Researcher: The binding site on the target ORF139 poses a mixed chemical problem. It offers greasy side chains a binder could cover, but acidic ones sit among them, along with exposed backbone. A binder has to bury oil and answer negative charge at once. The binder here is a nanobody, and both chains are numbered sequentially from their first residue, not by an antibody scheme.
Target, ORF139: MERLDRDKALEILNKTSIVLQNQEDFNVSEVRDVYGAKCVTIGYDTEDYFLIYDNNKLTLNSKPNDSGFDNTVTVNSFEDILNTIGEED
Starting nanobody: QVQLQESGGGLVQPGGSLRLSCAASGSGFLILAMGWYRQAPGKQREQVATIRGHHNTNYADSVKGRFTISRDNAKNTVYLQMNSLKPEDTAVYYCNAAYLTVEGENLTSWGQGTQVTVSS

In silico complex, binder last:
Amino acid sequence: MERLDRDKALEILNKTSIVLQNQEDFNVSEVRDVYGAKCVTIGYDTEDYFLIYDNNKLTLNSKPNDSGFDNTVTVNSFEDILNTIGEED
Amino acid sequence: QVQLQESGGGLVQPGGSLRLSCAASGSGFLILAMGWYRQAPGKQREQVATIRGHHNTNYADSVKGRFTISRDNAKNTVYLQMNSLKPEDTAVYYCNAAYLTVEGENLTSWGQGTQVTVSS
């Protein structure tokens, strides 16, 4: 996937945090700095997602394991985030 | 916008079984909940079964133990397995979906309904 501009990534992170915080189905963090990356944590259903901007890529991560995540999807928009959450089980 | 297509209705004898399906189509949304409602002639539409997220189910008392709702998240499809059908289950069954749009709006879509008739 193409690298994502930092300002665009922050726009997506902020929109995701704000929009999903208003939804009772979600437990969502503010945008935070975690080990030099920008992160939003998203709790939905029985799953926790980690939206992470690092190394010029925005990824939606889930199913943590010992070395990272079992599931990582590169996203470029809020629509990509919603579609990814909707497709995962 | 989310569009819903029901299928699987029909005529069945008491004690029989049917499986209803409802497929959601479109992109740019997240389906938060799906469900089945029914309306018999002259009666108000009533909830039959709902599923929120992937596993949070709720059933009307009159169908508990006989009906099972399930969801195929990969296909945005919900199913209603109806067993031990009774004449009282005769109704038009409607699929419903509550969803979140990319604009951040909570919206609802209904299917056109599928007839289930339980008769001797």

Modeller: One caution first: every structure and every binding effect described here is computed by a prediction model, and none is measured at the bench. In the starting model, the binder's Leu30 and Leu32 cover target Phe26 and Tyr44, Leu100 rests against target Gln23, and His54 and Arg52 face target acids. The starting design is the first incumbent.

Researcher: Take p.His54Arg, in CDR2. His54 hydrogen-bonds to target Asp45 through both backbone and side chain, and its side chain also bonds to the backbone of target Glu88. If I introduce this replacement, does predicted binding go down?

Modeller: No, it is predicted to go up, so Arg54 is carried forward. Arg54 keeps the backbone bond to Asp45, adds a salt bridge to it, and hydrogen-bonds to Tyr49 and the backbone of Ile85. It also lies against Tyr44 and Glu88. A likely reason is that arginine's length and full positive charge suit this acidic area.

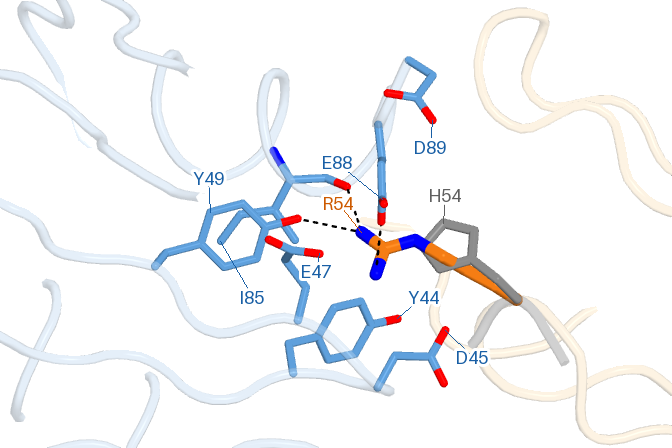
Close-up of p.His54Arg, old side chain gray and new one orange, with target residues including Tyr44, Asp45, Tyr49 and Glu88 in blue. The close-ups each come from a single predicted structure, whose polar contacts are dashed; only those that persist from model to model count as bonds in the text.

Researcher: Next, two CDR3 replacements together, p.Ala98Arg and p.Leu100Phe. Ala98 has no steady contact with the target, while Leu100 touches Gln23. I would be grateful to learn whether this variant is expected to keep, gain or lose binding.

Modeller: It is likely to gain binding, and both replacements join the incumbent. Phe100 now covers target Val19, Leu20, Gln23, Phe26 and Leu82, whereas Arg98 still finds no steady partner. The larger aromatic ring plausibly buries more of the greasy surface, though the pair was modelled together and the gain can't be assigned to either one.

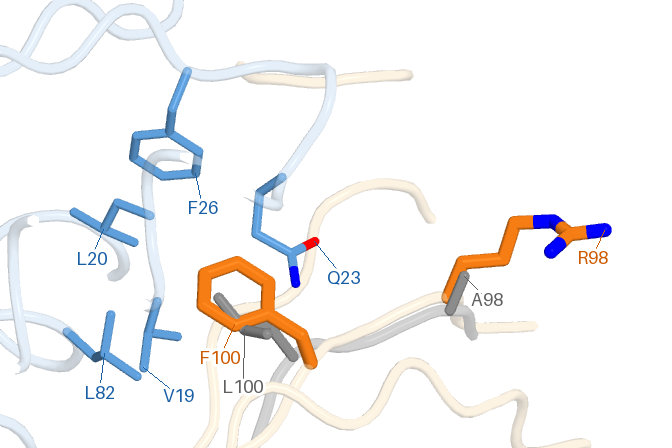
Close-up of p.Ala98Arg and p.Leu100Phe with target Val19, Leu20, Gln23, Phe26 and Leu82.

Researcher: Now p.Arg54Thr with p.Gly104Ala. Arg54 makes salt bridges to target Asp45 and Glu88 and hydrogen bonds to Tyr49 and to the backbones of Ile85 and Glu88. Gly104 only grazes Val19 and Gln23. Does this variant gain or lose affinity compared with the incumbent?

Modeller: It is predicted to lose affinity, by a large margin, and the incumbent stays. The model no longer settles on a reliable placement, so there are no new contacts to read. Threonine is short and uncharged, so it can't replace arginine's salt bridges, which may be part of the reason. The share due to Ala104 is unknown.

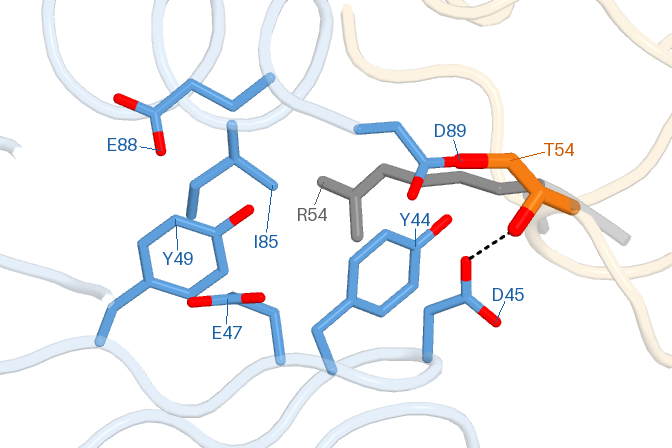
Close-up of p.Arg54Thr with target residues including Tyr44, Asp45, Tyr49, Ile85 and Glu88.

Researcher: Consider p.Gly53Asn and p.Asn106Leu. Gly53 has only slight contact with target Tyr44 and Asp45, while Asn106 hydrogen-bonds to target Gln23. Predict the consequence for target engagement.

Modeller: Probably much weaker engagement, so the incumbent is unchanged. Again the predicted complex is too uncertain to show what replaces the old contacts. Leucine's side chain can't hydrogen-bond to Gln23 as asparagine's does, which may contribute, but Asn53 arrives at the same time and the two effects can't be separated.

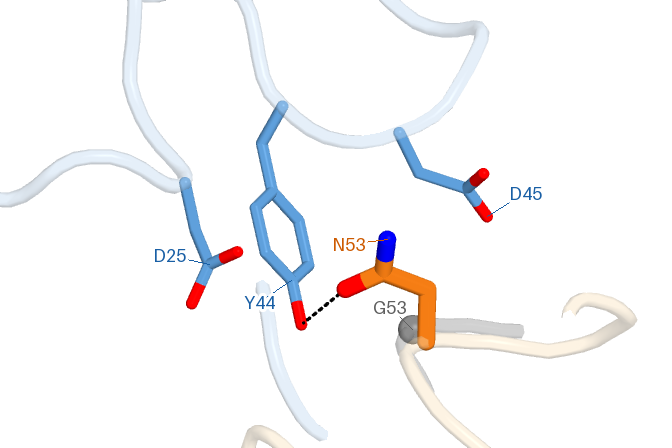
Close-up of p.Gly53Asn with target Asp25, Tyr44 and Asp45.

Researcher: Then p.Phe100Leu with p.Asn106Thr. Phe100 covers target Val19, Leu20, Gln23, Phe26 and Leu82, and Asn106 holds its hydrogen bond to Gln23. Is the combination favourable or unfavourable for binding?

Modeller: Unfavourable, on the prediction, and it is not adopted. Thr106 keeps the bond to Gln23, but Leu100 touches only Gln23. Arg98 gains a salt bridge to target Asp25, while Leu30, Asn73 and Val102 each lose a contact. The greasy cover lost around position 100 may outweigh the new salt bridge. That is not a verdict on leucine itself, since two replacements are involved.

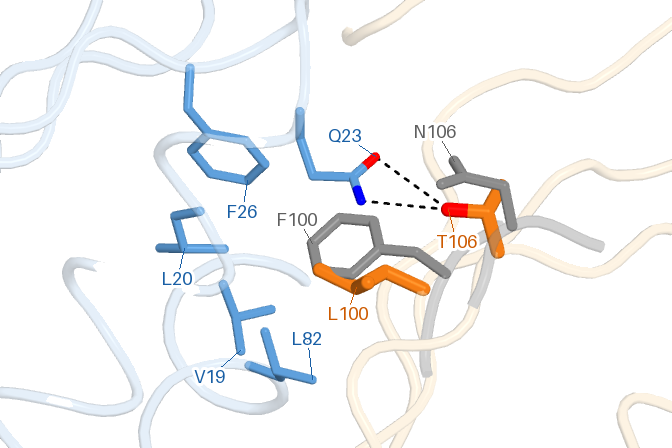
Close-up of p.Phe100Leu and p.Asn106Thr with target Val19, Leu20, Gln23, Phe26 and Leu82.

Researcher: Two glycines next: p.Gly28Met in CDR1 and p.Gly104Trp in CDR3. Gly28 lightly meets target Glu79, and Gly104 has slight contact with Val19 and Gln23. Does predicted binding survive intact?

Modeller: No, it is predicted to weaken severely, and the incumbent stands. No dependable arrangement of the complex emerges. Both replacements put a large side chain where there was none, so crowding is a reasonable suspicion, but this variant can't say at which position.

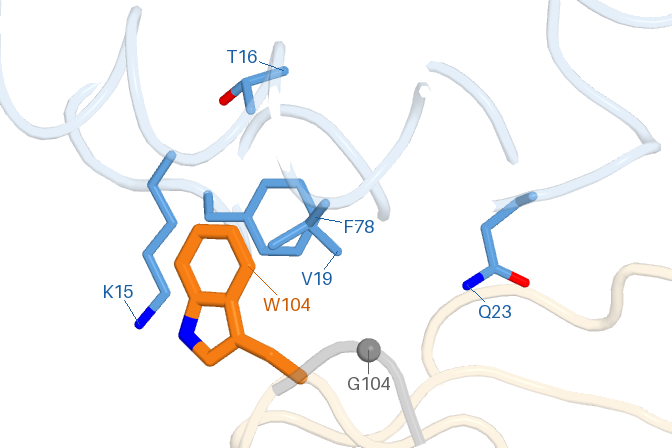
Close-up of p.Gly104Trp with target Lys15, Thr16, Val19, Gln23 and Phe78.

Researcher: Position 28 can be tested alone with p.Gly28Phe, starting from the same light touch on target Glu79. So if I introduce it, does predicted binding go down?

Modeller: Yes, it is predicted to drop a long way, and Gly28 stays. The model loses its confident placement here too. With a single replacement, the predicted loss belongs to Phe28. A bulky, greasy ring close to an acidic residue is a plausible poor match.

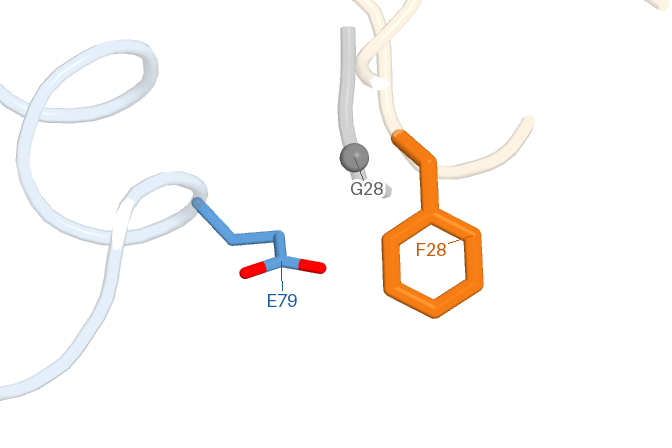
Close-up of p.Gly28Phe with target Glu79.

Researcher: What about p.Arg54His together with p.Phe100Leu? Arg54 has its salt bridges to target Asp45 and Glu88 and its hydrogen bonds, and Phe100 has its broad greasy contact. Is the variant expected to keep, gain or lose binding?

Modeller: It is likely to lose binding, so neither replacement is kept. His54 retains the backbone bond to Asp45 and reaches the backbone of Asp89, but both salt bridges are gone. Leu100 touches only Gln23. Leu32 gains Phe26 and Tyr44, and Ile31 gains a backbone bond to Tyr44, apparently without making up the difference. Less charge pairing and less greasy cover would both fit, with their shares unresolved.

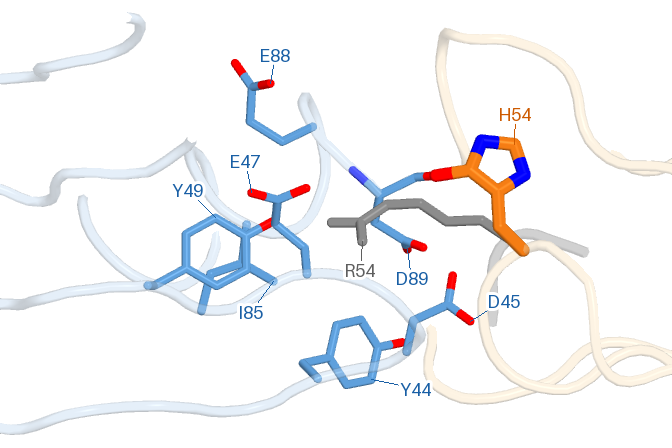
Close-up of p.Arg54His with target residues including Tyr44, Asp45, Tyr49, Glu88 and Asp89.

Researcher: Now p.Leu30Met with p.Phe100Leu. Leu30 lies against target Phe26, Leu82, Ile85 and Gly86, and Phe100 covers its usual five residues. Does this variant gain or lose affinity compared with the incumbent?

Modeller: It is predicted to gain affinity, and it becomes the incumbent, with Met30 in place and position 100 back to its original leucine. Met30 keeps all of Leu30's contacts and adds Tyr44. Leu100 holds Gln23, Phe26 and Leu82, and Arg98 forms a salt bridge to Asp25. Arg54 gives up its salt bridge to Asp45 but keeps the one to Glu88. Methionine's long, flexible, greasy side chain may suit this surface, though the pair shares the credit.

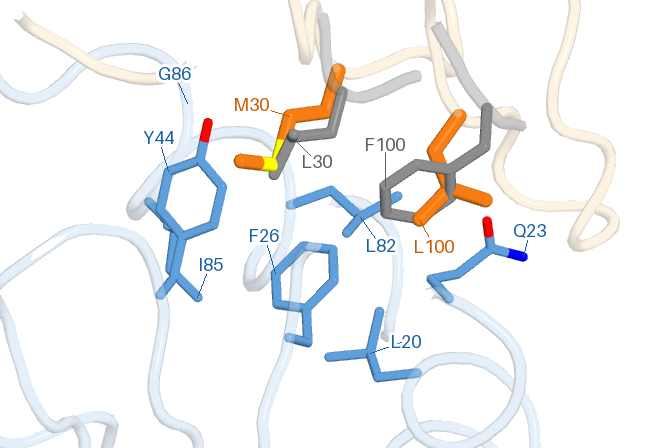
Close-up of p.Leu30Met and p.Phe100Leu with target residues including Gln23, Phe26, Tyr44, Leu82 and Ile85.

Researcher: From there, p.Leu100Ile and p.Val102Met. Leu100 touches target Gln23, Phe26 and Leu82. Val102 makes a backbone hydrogen bond to target Lys15 and rests against Glu79. Predict the consequence for target engagement.

Modeller: Probably weaker engagement, so the incumbent remains. Met102 keeps the backbone bond and spreads over Phe78, Glu79 and Leu82, but Ile100 retains only Gln23. The lost contact with Phe26 and Leu82 may cost more than methionine adds, although the pairing leaves that open.

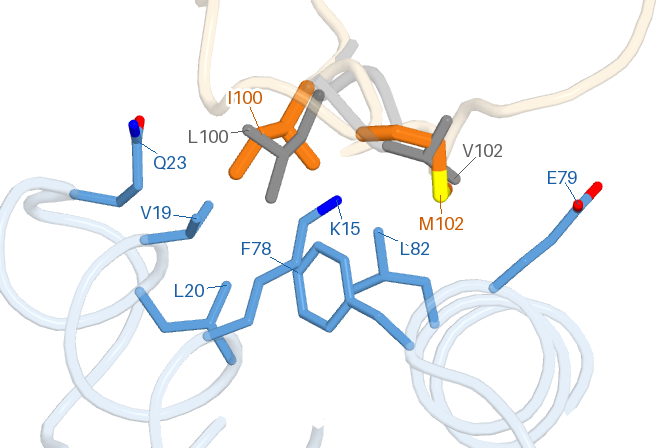
Close-up of p.Leu100Ile and p.Val102Met with target residues including Lys15, Gln23, Phe78, Glu79 and Leu82.

Researcher: Consider p.Arg54Leu alone. In the present incumbent, Arg54 has a salt bridge to target Glu88, hydrogen bonds to Tyr49 and to the backbones of Ile85 and Glu88, and its own backbone bond to Asp45. Is the replacement favourable or unfavourable for binding?

Modeller: Strongly unfavourable, according to the prediction, and Arg54 stays. Only the backbone bond to Asp45 survives. Neighbouring Asn73 also loses its contact with Glu87 and its side-chain bond to the backbone of Glu88. Leucine is greasy but has neither charge nor polar groups to offer these partners, and here no second replacement blurs the reading.

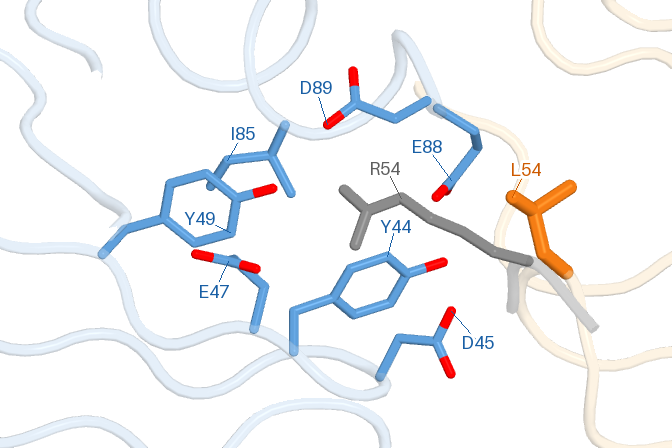
Close-up of p.Arg54Leu with target residues including Tyr44, Asp45, Tyr49, Ile85 and Glu88.

Researcher: Next, p.Gly28Tyr with p.Leu100Ile. Gly28 still only brushes target Glu79, and Leu100 covers Gln23, Phe26 and Leu82. Does predicted binding survive intact?

Modeller: No, it is predicted to weaken greatly, and neither replacement is taken up. The complex can't be placed with confidence, so its contacts say nothing. Tyrosine's bulk at position 28 is a plausible contributor, as with phenylalanine there, but Ile100 may add to the loss.

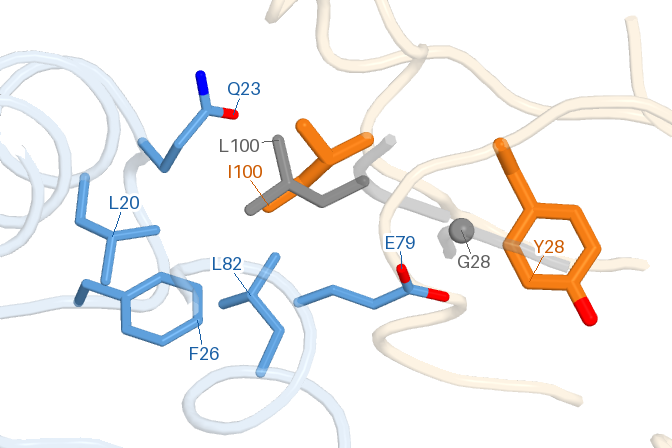
Close-up of p.Gly28Tyr and p.Leu100Ile with target Leu20, Gln23, Phe26, Glu79 and Leu82.

Researcher: Try p.Arg54His on its own, against Arg54's salt bridge to target Glu88 and its bonds to Tyr49, Ile85 and Glu88. So if I introduce it, does predicted binding go down?

Modeller: Yes, it is predicted to drop, though less drastically than with leucine, and arginine is retained. His54 still lies against Tyr44 and Asp45, keeps the backbone bond to Asp45, and bonds through its side chain to the backbone of Glu88. The salt bridge and the bond to Tyr49 disappear. Histidine is polar but shorter and less reliably charged, which fits a partial loss.

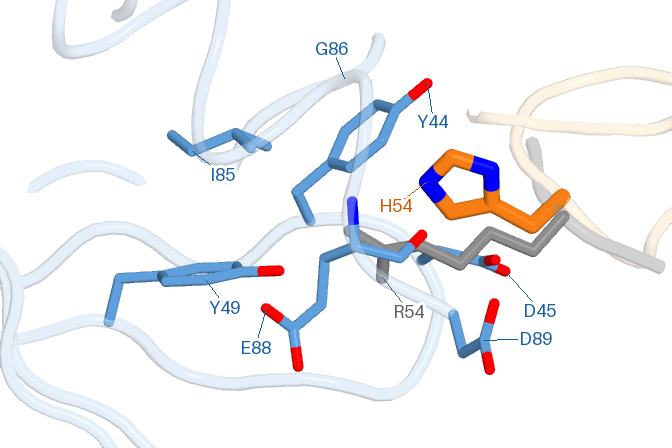
Close-up of p.Arg54His with target residues including Tyr44, Asp45, Tyr49, Ile85 and Glu88.

Researcher: Then p.Gly53Ala alongside p.Arg54His. Gly53 makes slight contact with target Tyr44 and Asp45, and Arg54 has the contacts just described. Is this variant expected to keep, gain or lose binding?

Modeller: It is likely to lose binding heavily, so the incumbent holds. Ala53 now rests on Asp45, while His54 turns to Asp89 and loses its backbone bond to Asp45. Asn73 again loses its contacts with Glu87 and the Glu88 backbone. Histidine alone is predicted to cost less, so the added methyl group at position 53 may be disturbing this tight spot.

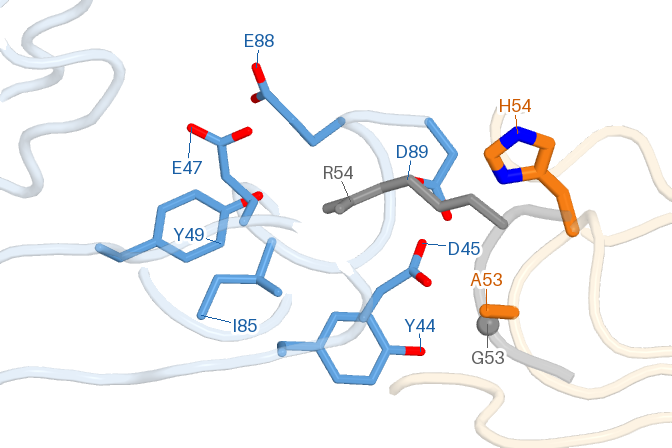
Close-up of p.Gly53Ala and p.Arg54His with target residues including Tyr44, Asp45, Tyr49, Glu88 and Asp89.

Researcher: Back to CDR3 with p.Thr101Met and p.Val102Asp. Thr101 grazes target Phe78 and Leu82, while Val102 has its backbone bond to Lys15 and its contact with Glu79. Does this variant gain or lose affinity compared with the incumbent?

Modeller: It is predicted to lose affinity, and it is set aside. The backbone bond to Lys15 persists, but Asp102 sits near Glu79, and Met101 has only slight contact with Leu82. Repulsion between two negative charges is a likely factor, with methionine's part unresolved.

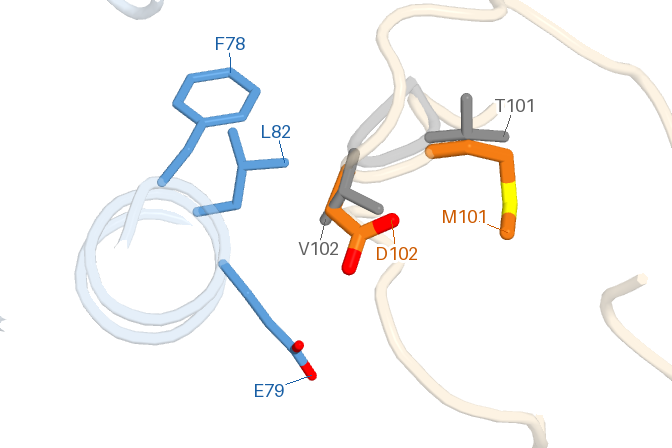
Close-up of p.Thr101Met and p.Val102Asp with target Phe78, Glu79 and Leu82.

Researcher: Two CDR1 replacements now, p.Gly28Glu and p.Leu32Met. Gly28 sits lightly by target Glu79, and Leu32 lies against Asp25 and Phe26. Predict the consequence for target engagement.

Modeller: Probably far weaker engagement, and the incumbent is kept. The model gives no trustworthy placement. Glu28 would bring negative charge towards an already acidic neighbour, a plausible problem, but Met32 can't be cleared or blamed.

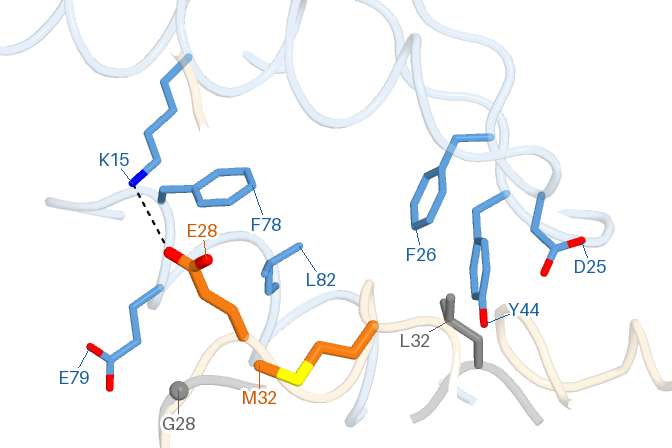
Close-up of p.Gly28Glu and p.Leu32Met with target residues including Asp25, Phe26, Tyr44 and Glu79.

Researcher: A gentler pair is p.Val102Ile and p.Asn106Thr. Val102 bonds through its backbone to target Lys15 and touches Glu79, and Asn106 hydrogen-bonds to Gln23. Is it favourable or unfavourable for binding?

Modeller: Unfavourable, by the prediction, so both original residues stay. Yet Ile102 and Thr106 reproduce the listed contacts of the residues they replace. The contacts therefore don't explain the loss, and the pairing hides which replacement matters.

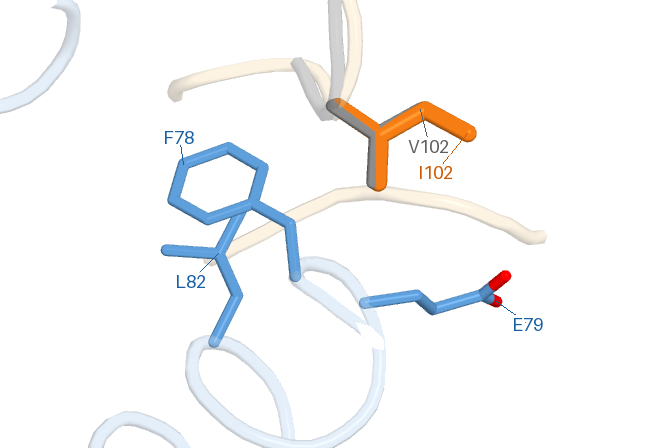
Close-up of p.Val102Ile with target Phe78, Glu79 and Leu82.

Researcher: Return to position 28 with a smaller side chain, p.Gly28Val, again from glycine's slight contact with target Glu79. Does predicted binding survive intact?

Modeller: No, it is predicted to weaken, though not as severely as with phenylalanine, and Gly28 remains. Val28 does settle against Glu79, and Arg54 gains Asp89, but Leu100 loses Leu82. A greasy side chain against an acid is a poor chemical match, which may be why the extra contact doesn't help.

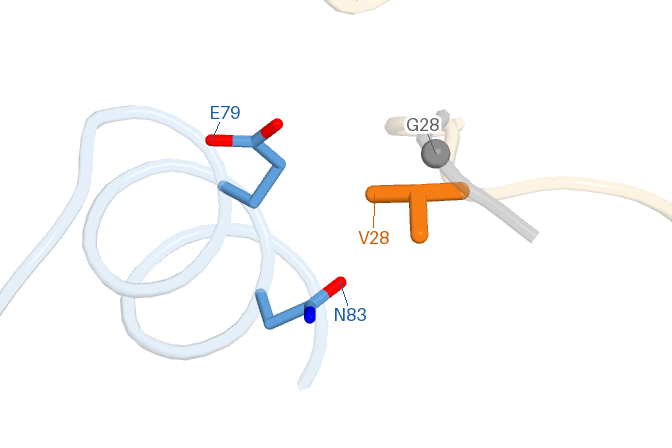
Close-up of p.Gly28Val with target Glu79 and Asn83.

Researcher: Then p.Phe29Lys with p.Arg54Pro. Phe29 has marginal contact with target Asn83, and Arg54 has its salt bridge and hydrogen bonds. So if I introduce both, does predicted binding go down?

Modeller: Yes, it is predicted to drop sharply, and the incumbent is unchanged. Lys29 touches Asn83 no more firmly than Phe29 did. Pro54 keeps only contact with Asp45, and Asn73 loses Glu87 and its bond to the Glu88 backbone. Proline's side chain has no charge or hydrogen-bonding group to replace arginine's, a probable reason, though Lys29 may contribute.

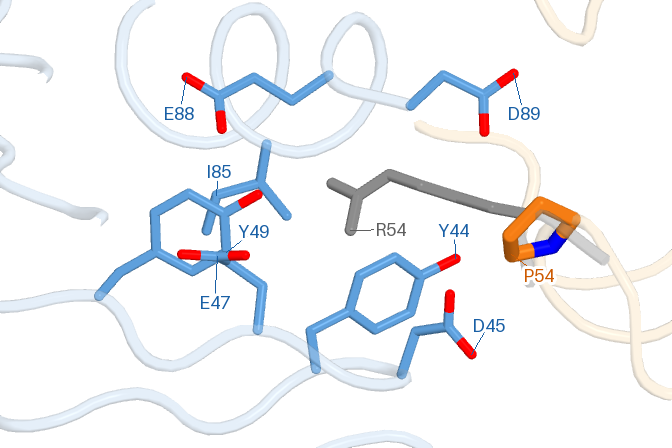
Close-up of p.Arg54Pro with target residues including Tyr44, Asp45, Tyr49, Ile85 and Glu88.

Researcher: Which design stands at the end, and how does it differ from the start?

Modeller: The best design is the incumbent set by p.Leu30Met with the return to Leu100. Relative to the start it carries p.Leu30Met, p.His54Arg and p.Ala98Arg, and it is predicted to bind far better.
Final nanobody: QVQLQESGGGLVQPGGSLRLSCAASGSGFMILAMGWYRQAPGKQREQVATIRGRHNTNYADSVKGRFTISRDNAKNTVYLQMNSLKPEDTAVYYCNARYLTVEGENLTSWGQGTQVTVSS

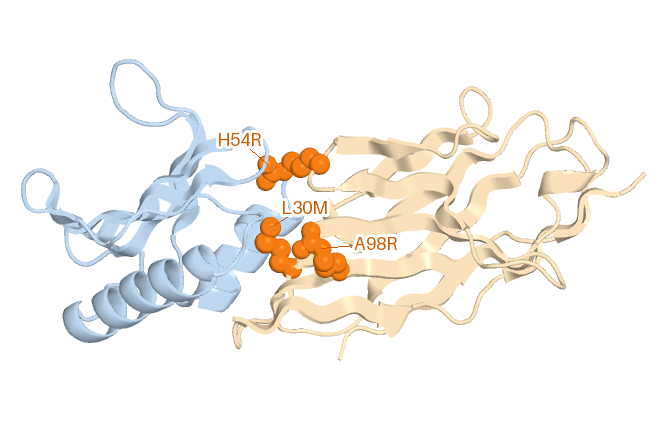
The whole final complex, target pale blue and binder pale orange, with the side chains that differ from the start shown as orange spheres.

Researcher: So what does this target want from a binder?

Modeller: The predictions favor a long, positively charged side chain at binder position 54, where target Asp45, Tyr49, Ile85 and Glu88 gather. Arginine is the best residue tried. Histidine is a weaker substitute, and leucine fails badly; threonine and proline also fare badly, but only in paired variants.

Beside it, position 30 favors a flexible greasy side chain over target Phe26, Tyr44, Leu82 and Ile85, with methionine looking good, although its gain came alongside Leu100. Leu32 covers Phe26 and is best left alone, since its one replacement was paired with a change at 28. Position 100 needs greasy contact with Phe26 and Leu82. Both leucine and phenylalanine appear in improved designs, so the rest of the interface matters, while isoleucine appears only in losing pairs. Arg98 can pair with target Asp25, but its own contribution is never isolated.

At 102, valine is the safest choice: its backbone bonds to Lys15, and an acid there would face Glu79. Asn106 suits Gln23; threonine can keep that bond, but only in variants predicted to be worse.

Finally, keep Gly28. Phenylalanine and valine each hurt alone, and no larger residue tried there helps. Changes at Gly53 and Gly104 also accompany losses, though always in pairs, so caution there is sensible rather than proven. Above all, avoid giving up the positive charge at 54 or adding negative charge near Glu79.